Biochemist: A glutamate stands out at this site, projecting from a target helix that also carries several small alanines. The target is an Spx/MgsR family RNA polymerase-binding regulatory protein from a Myxococcales bacterium, with this sequence: MKRPLLLSYAACGTCKKARKWLSERGIEVDVRAIVDDPPRPSELDAWLPASGLPASKWLNTSGASYRELGGKATFDGASDERIAAMLAGDGKLVKRPVLVDEVAGLVVLVGFSEAAYSAHFEPPATLRSGKAPSAASPKPVAPSGAAATAKKPAKNPAKKAASATPESPATPAKKPAKKPAKRVP

The starting design is a 65-residue minibinder: QPPPSSSYSYRIVEYFRFRGATYMLIRRGNQLRAYVMYRENGRPVVREISVERFRREKRRAEAAQ

Computed backbone of the complex, before any changes:
């Protein structure tokens, strides 16, 4: 099975949401740095129609590249093919993340939407167990040696009995402060 | 999933990179258009060029190999 490709930017909050969503569901992806390795023209030729979106919907309209190119004055009225050329020339123009999945044809999701990701990954007639279609482990074990499959459950909540943890975490560091936690006097 | 690609009316039929620029040839129906994309002082620039210019630059890129 080919793993989905996620074009991502490390400092992008929506990219972090997408990766968290995927990780929580055990969906492994190949990550590609969208600024250093942006979509190539041949990829956009396939991906744009697969997304079902006009090229204008691929634009990162809050980004600096969009503004530097003239914003609405440039992109209103621009043809789809001209916008596609601009997307190919500057990965900072591309909305992120972009998910590309080829497992059952070509599916391209632009931006992160839980609804779109759930619709693609979670309406499964197929389970993502990670096992081959063979129903069971191929090794029937029959070692009657010893015959003591002994007690497998250690039957001890040992971590509970080890309440003398050498150190309790005293300070969970506050994650990056999106909002200033302190006010200016 | 989106509708079939029939709502999609153009193809990117050729491209190459040469001297820091990306050149694209696009077909829309029976028409061809070409673009060059590059950075100027860190800013992205996209310009339409003639198909003849596209082909000339492609030959120059091939000759430089």
């Amino acid at each position: 099975m080919k793993r989905p490709l996620l074009l991502s930017y490390a400092a992008c909050g929506t990219c972090k949401k997408a990766r968290k969503w995927l990780s929580e569901r055990g969906i492994e992806v190949d990550v590609r740095a969208i600024v250093d390795d942006p979509p190539r023209p041949s990829e956009l030729d396939a991906w744009l129609p697969a997304s079902g979106l006009p090229a204008s919907k691929w634009l990162n309209t809050s980004g600096a590249s969009y503004r530097e190119l003239g914003g609405k004055a440039t992109f209103d009225g621009a043809s789809d093919e001209r916008i596609a050329a601009m997307l190919a020339g500057d990965g900072k123009l591309v909305k992120r993340p972009v998910l590309v999945d080829e497992v059952a044809g070509l599916v391209v999701l632009v931006g992160f939407s839980e609804a779109a990701y759930s619709a693609h990954f979670e309406p499964p007639a197929t389970l993502r167990s990670g096992k081959a279609p063979s129903a069971a482990s191929p090794k029937p074990v029959a070692p009657s040696g010893a015959a003591a499959t002994a007690k497998k459950p250690a039957k001890n909540p040992a971590k509970k009995a080890a309440s003398a943890t050498p150190e309790s975490p005293a300070t969970p560091a506050k994650k990056p402060a999106k909002k200033p936690a302190k006010r200016v006097p | 999933q989106p509708p079939p690609s029939s709502s999609y009316s153009y193809r990117i039929v050729e491209y190459f990179r040469f001297r820091g620029a990306t050149y694209m040839l696009i077909r829309r129906g029976n028409q061809l258009r070409a673009y060059v994309m590059y950075r100027e002082n860190g800013r992205p620039v996209v310009r339409e060029i003639s198909v003849e210019r596209f082909r000339r630059e492609k030959r120059r890129a091939e000759a430089a190999q």

How does it meet that glutamate?

Structural biologist: All the structures and binding outcomes here are computed, and none is a laboratory measurement. The glutamate, target E81, forms salt bridges with binder R28 and R33. The binder's strands lay M24, Y35 and M37 against the same helix, around target A85, while binder R11 and R39 pair with target D45 and D90, respectively.

Biochemist: Call the best design so far the reference. How does the candidate Y10→H + R43→N compare with it?

Structural biologist: It is predicted to bind more weakly. In the reference, the binder's loop residue Y10 rests against target D80, E81 and A84, and R43 in strand 4 grazes target E68. The candidate cannot be placed reliably, so its contacts are unknown, though histidine may cover that patch less well.

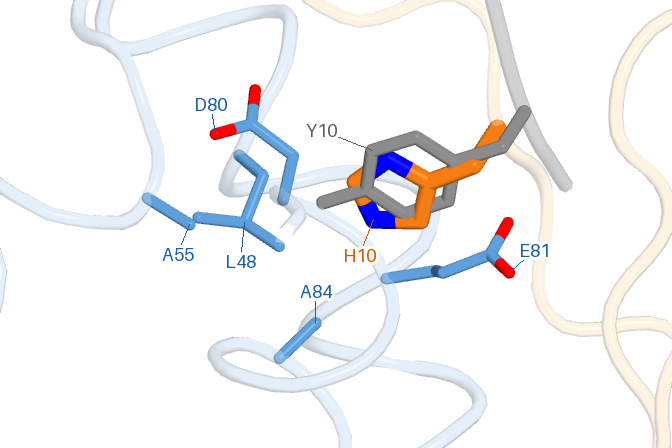
Binder Y10→H near target D80, E81 and A84, with the old side chain gray, the new one orange and target residues blue. Here and below, any dashes link polar atoms that lie close in one sampled model; a bond that most other predictions lack is treated as absent in the text.

Biochemist: What about P2→S + R39→Y?

Structural biologist: Predicted binding is weaker. Binder P2, in a loop, has no lasting contact, whereas R39 in strand 3 pairs with target D90. Tyrosine lacks the charge for that salt bridge, a plausible cost, but there is no dependable model of this complex.

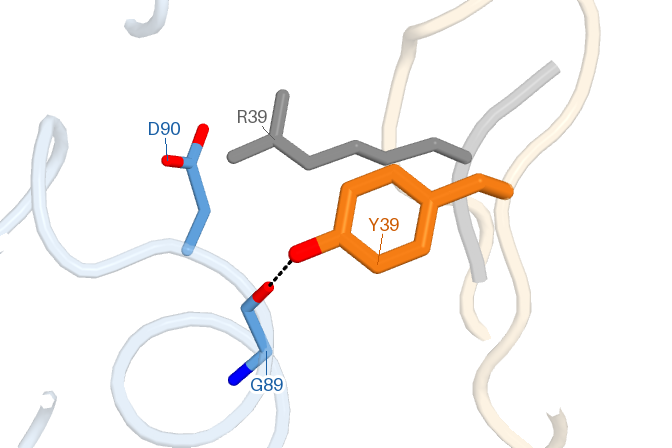
Binder R39→Y beside target G89 and D90.

Biochemist: And Y8→F + R28→F?

Structural biologist: That pair is also predicted to bind more weakly. Binder Y8 in helix 1 lies against target P49, and R28 in strand 2 bridges to target E81. The new arrangement is uncertain. I suspect the loss of a positive partner for the glutamate, though the mutations are not separated.

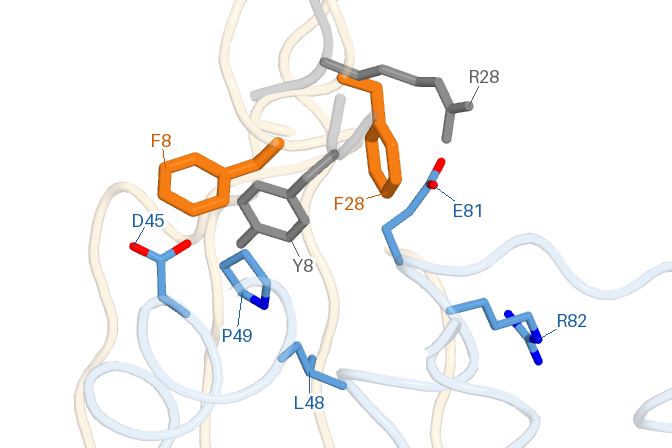
Binder Y8→F + R28→F laid onto the earlier design's pose, with target D45, P49 and E81.

Biochemist: How does S7→Y + Y10→M fare?

Structural biologist: It is predicted to bind more tightly and becomes the reference. Binder M10 meets target D80, E81 and A84, as tyrosine does, and position 7 in helix 1 has no stable contact before or after. Binder R33 even loses its salt bridge to target E81. Flexible methionine may fit better, but the contacts do not explain the gain.

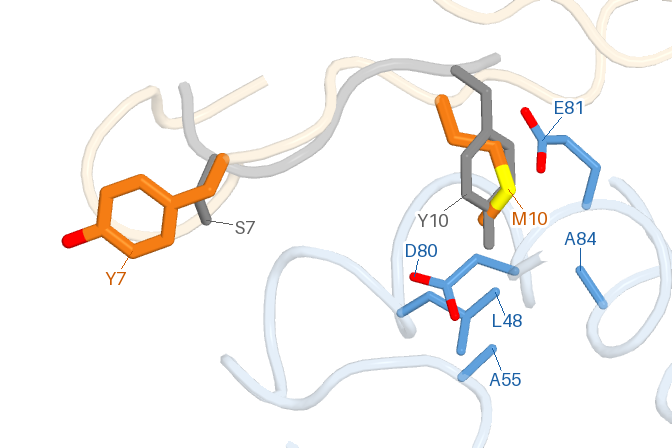
Binder S7→Y + Y10→M with target L48, D80, E81 and A84.

Biochemist: What happens with R43→K + P44→L?

Structural biologist: Predicted binding is stronger, and both strand 4 mutations carry forward. Where arginine only brushes target E68, K43 hydrogen-bonds to its backbone and touches target L69. Binder L44 keeps proline's contact with target L69 and adds M86 and G89. The binder shifts, and its M37 leaves target G89. The hydrogen bond and the wider nonpolar contact could each contribute.

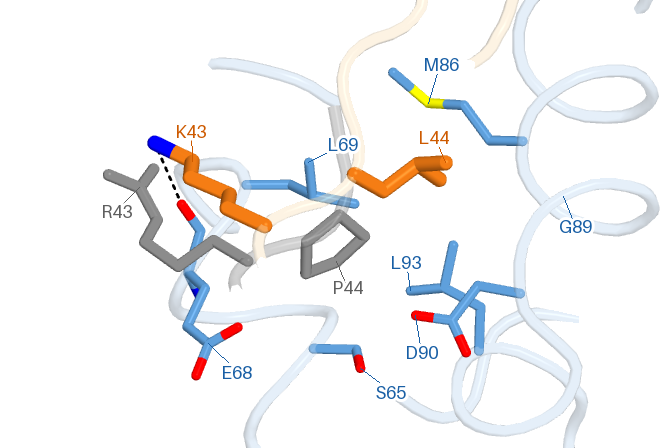
Binder R43→K + P44→L among target E68, L69, M86 and G89.

Biochemist: What does S6→R + R28→F do?

Structural biologist: It makes predicted binding far weaker. In the reference, binder S6 in helix 1 hydrogen-bonds to target D80, and binder R28 pairs with target E81. No trustworthy placement emerges for the candidate. Both candidates containing R28→F lose ground, which suggests that this acidic patch needs the arginine, although each carries another mutation.

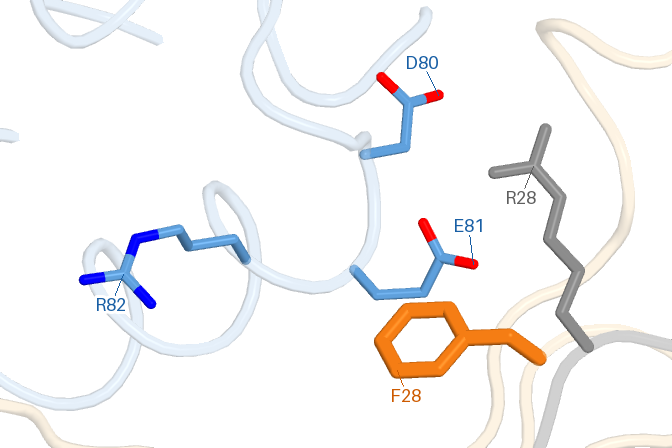
Binder R28→F near target D80, E81 and R82.

Biochemist: And K58→L by itself?

Structural biologist: Predicted binding is about the same, so the reference stays. Neither side chain at this helix 2 position holds a target contact. As the binder repositions, its R39 gains a hydrogen bond to the backbone of target G89 and its K43 loses the one to target E68, perhaps an even trade.

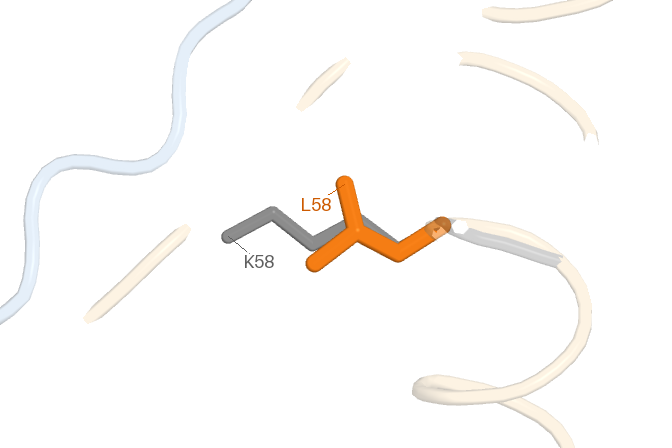
Binder K58→L, with the old binder laid onto the new pose and no target residue close enough to draw.

Biochemist: How about Y7→F + K43→V?

Structural biologist: This candidate is predicted to bind more weakly. Binder Y7 by now touches target P49, while F7 meets target L48, P54, A55 and D80 instead. Binder V43 only skims target L69, and its side chain cannot make lysine's hydrogen bond to target E68. That loss may outweigh the ring's broader contact, or the missing tyrosine hydroxyl may matter too.

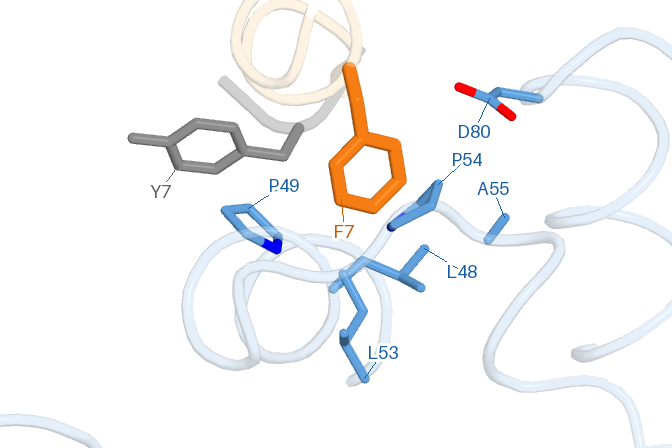
Binder Y7→F with target L48, P49, P54, A55 and D80.

Biochemist: What comes of V13→A + Y35→F?

Structural biologist: Stronger predicted binding, which makes this the reference. Binder position 13 in strand 1 has no persistent contact either way, and F35 in strand 3 keeps tyrosine's contacts with target E81, R82 and A85. The benefit may be indirect: the binder moves, its R33 bridges to target E81 again and hydrogen-bonds to S79, and its R39 bonds to the backbone of target G89. Neither mutation can take sole credit.

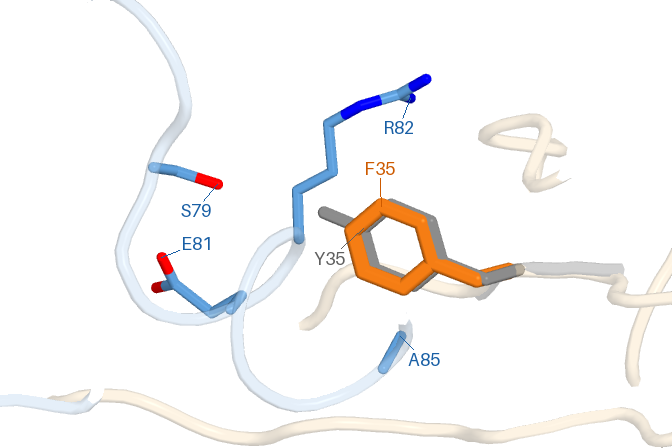
Binder Y35→F beside target S79, E81, R82 and A85.

Biochemist: And M10→Y + K43→H?

Structural biologist: Binding is predicted to be weaker. Binder Y10 keeps methionine's contacts and adds a hydrogen bond to target D80, and binder Y15 gains one to target S42. However, H43 loses lysine's bond to the backbone of target E68, binder R39 loses its bond to target G89, and binder R33 no longer nestles against target E81. New hydrogen bonds evidently need not make up for losses elsewhere.

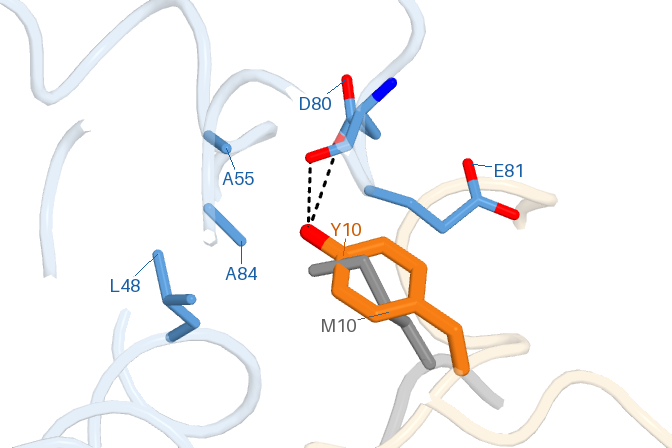
Binder M10→Y near target D80, E81 and A84.

Biochemist: What is the effect of V46→F?

Structural biologist: The candidate is predicted to bind more tightly and takes over as the reference. Valine, in binder strand 4, touches target M86 and makes a backbone hydrogen bond to target R82. Phenylalanine gives up that bond but spreads over target R82, A85 and M86. The binder resettles, bringing its M24, I26 and M37 against target G89, A85 and M86, respectively. This added packing seems to outweigh losing the binder's R11 salt bridge, its R39 hydrogen bond and its M37 contact with target A85.

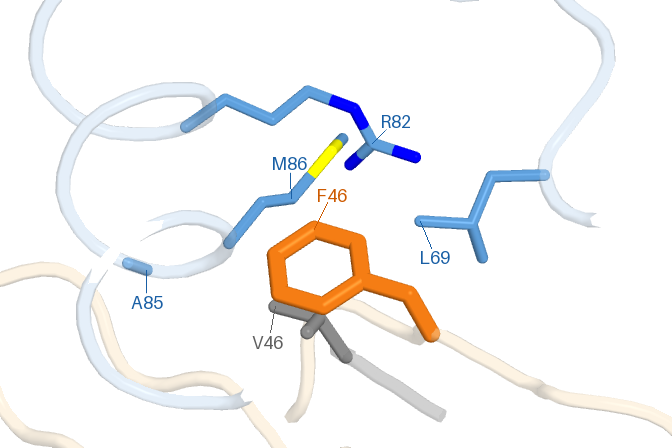
Binder V46→F with target L69, R82, A85 and M86.

Biochemist: Where does P4→S + K58→L land?

Structural biologist: Level with the reference in predicted binding, so it is not kept. Binder positions 4, in a loop, and 58 have no regular target partner before or after. A shift restores the salt bridge from binder R11 to target D45, without evident benefit.

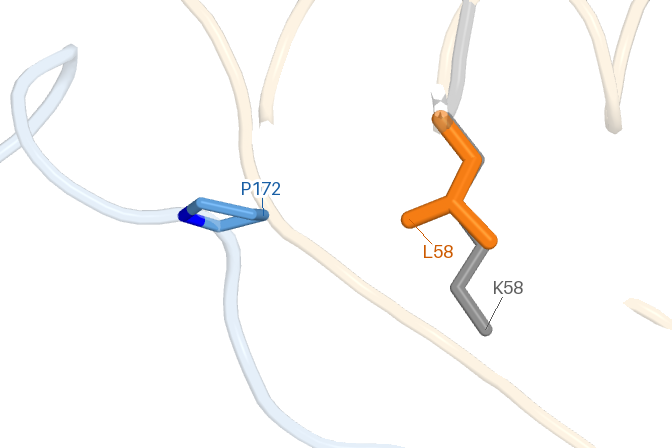
Binder K58→L with target P172, the old binder laid onto the new pose.

Biochemist: And V45→Q + E62→R?

Structural biologist: Predicted binding is essentially unchanged, and the reference stands. Either side chain at binder position 45 in strand 4 merely grazes target L69, and position 62 in helix 2 stays out of the interface. Binder Y7 picks up a contact with target L53, to little effect.

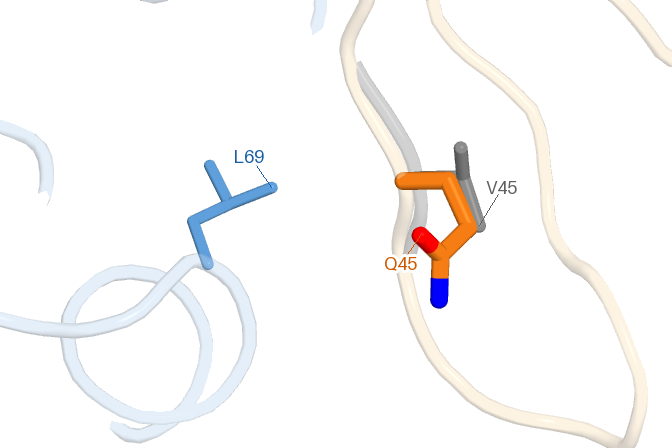
Binder V45→Q near target L69.

Biochemist: How does L44→E do?

Structural biologist: It is predicted to bind much more weakly. Binder L44 now lies against target S65, E68, L69 and D90. In a shifted complex, glutamate retains only L69 and D90, putting its negative charge near the aspartate. Repulsion and reduced nonpolar contact probably explain the drop, despite a restored salt bridge from binder R11 to target D45.

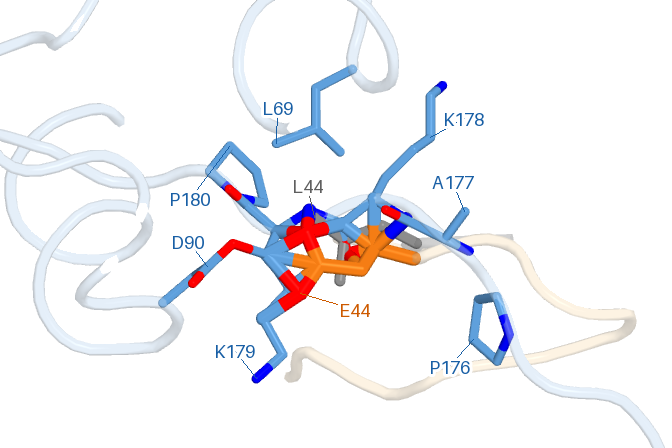
Binder L44→E with target L69, D90 and P176 through P180, the old binder laid onto the new pose.

Biochemist: What about K58→L + E62→R?

Structural biologist: There is no real change in predicted binding, and neither is adopted. These positions in binder helix 2 form no consistent contact with either the old or the new side chains. Binder R11 stops touching target D45, apparently at little cost.

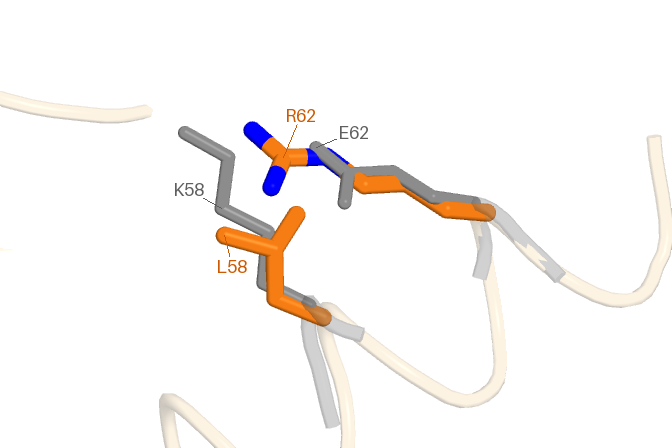
Binder K58→L + E62→R, with no target residue near enough to draw.

Biochemist: And M24→Y?

Structural biologist: Predicted binding is far weaker. Binder M24 in strand 2 sits over target A85, A88 and G89, small residues that let the helix come close. A rigid ring may not fit there, though the candidate's placement is too uncertain to show it.

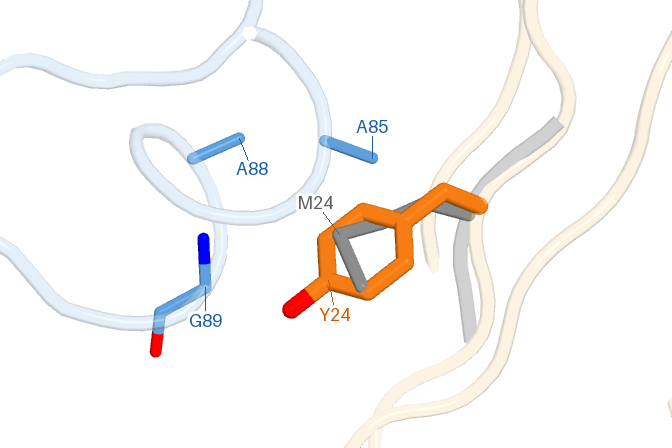
Binder M24→Y facing target A85, A88 and G89.

Biochemist: What does E62→R do alone?

Structural biologist: It leaves predicted binding much the same, and the reference holds. Binder position 62 still does not engage the target. With a shift, binder Y7 reaches target L53 and binder R11 pairs with target D45, but binder R39 nears the likewise positive target K92. These effects may cancel.

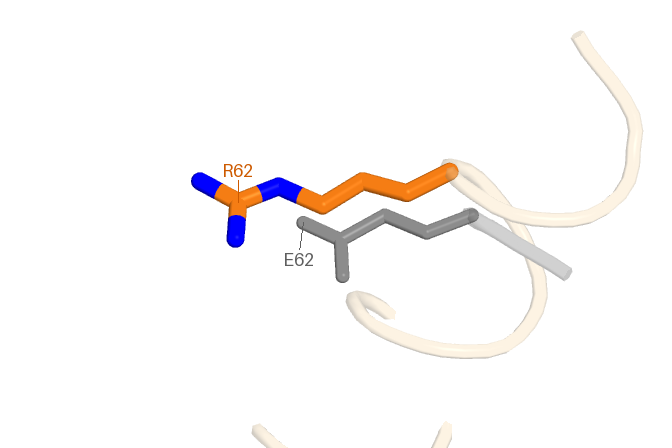
Binder E62→R, with no target residue within drawing distance.

Biochemist: How does M24→F + K58→L compare?

Structural biologist: It is predicted to bind far more weakly. Binder F24 still meets target A85, A88 and G89, though the binder moves, and its L58 just brushes target R183. Since K58→L is neutral in other candidates, F24 is the likely cause. The contacts alone do not show why, but both aromatic replacements suggest that this surface suits a slim, flexible chain.

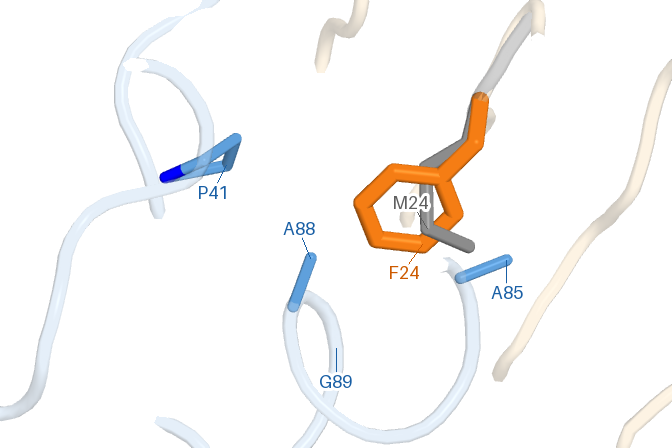
Binder M24→F with target P41, A85, A88 and G89, the old binder laid onto the new pose.

Biochemist: Which design is best overall?

Structural biologist: The one carrying S7→Y + Y10→M + V13→A + Y35→F + R43→K + P44→L + V46→F. It is predicted to bind far more tightly than the start, with a confidently modelled interface. Its sequence is: QPPPSSYYSMRIAEYFRFRGATYMLIRRGNQLRAFVMYRENGKLVFREISVERFRREKRRAEAAQ

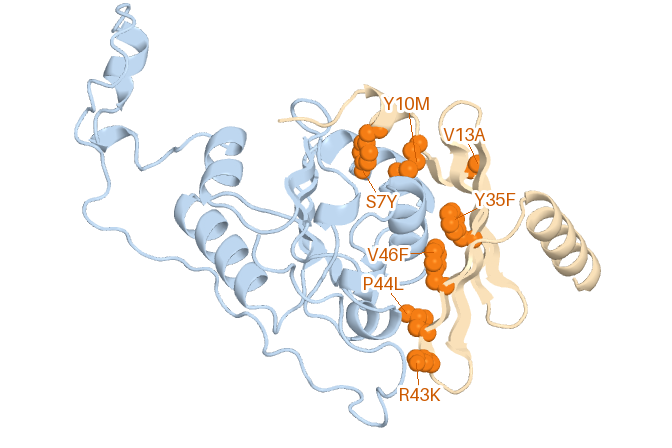
The whole final complex, with the target pale blue, the binder pale orange and side chains that differ from the start as orange spheres.

Biochemist: So what does this target want from a binder?

Structural biologist: The predictions favor nonpolar cover over target A85, M86, A88 and G89: flexible methionine at binder position 24 and phenylalanine at 46, supported by I26, F35 and M37. They also favor leucine at binder position 44, against target L69, and positive charge from binder R28 and R33 around target E81. Binder Y7, M10 and K43 belong to the favored design, though the evidence for them comes only from paired mutations.

They argue against aromatic rings at binder position 24, a negative charge at 44 and, less certainly, replacing the arginines at 28 or 39. Mutations at binder positions 58 and 62 make little difference to predicted binding.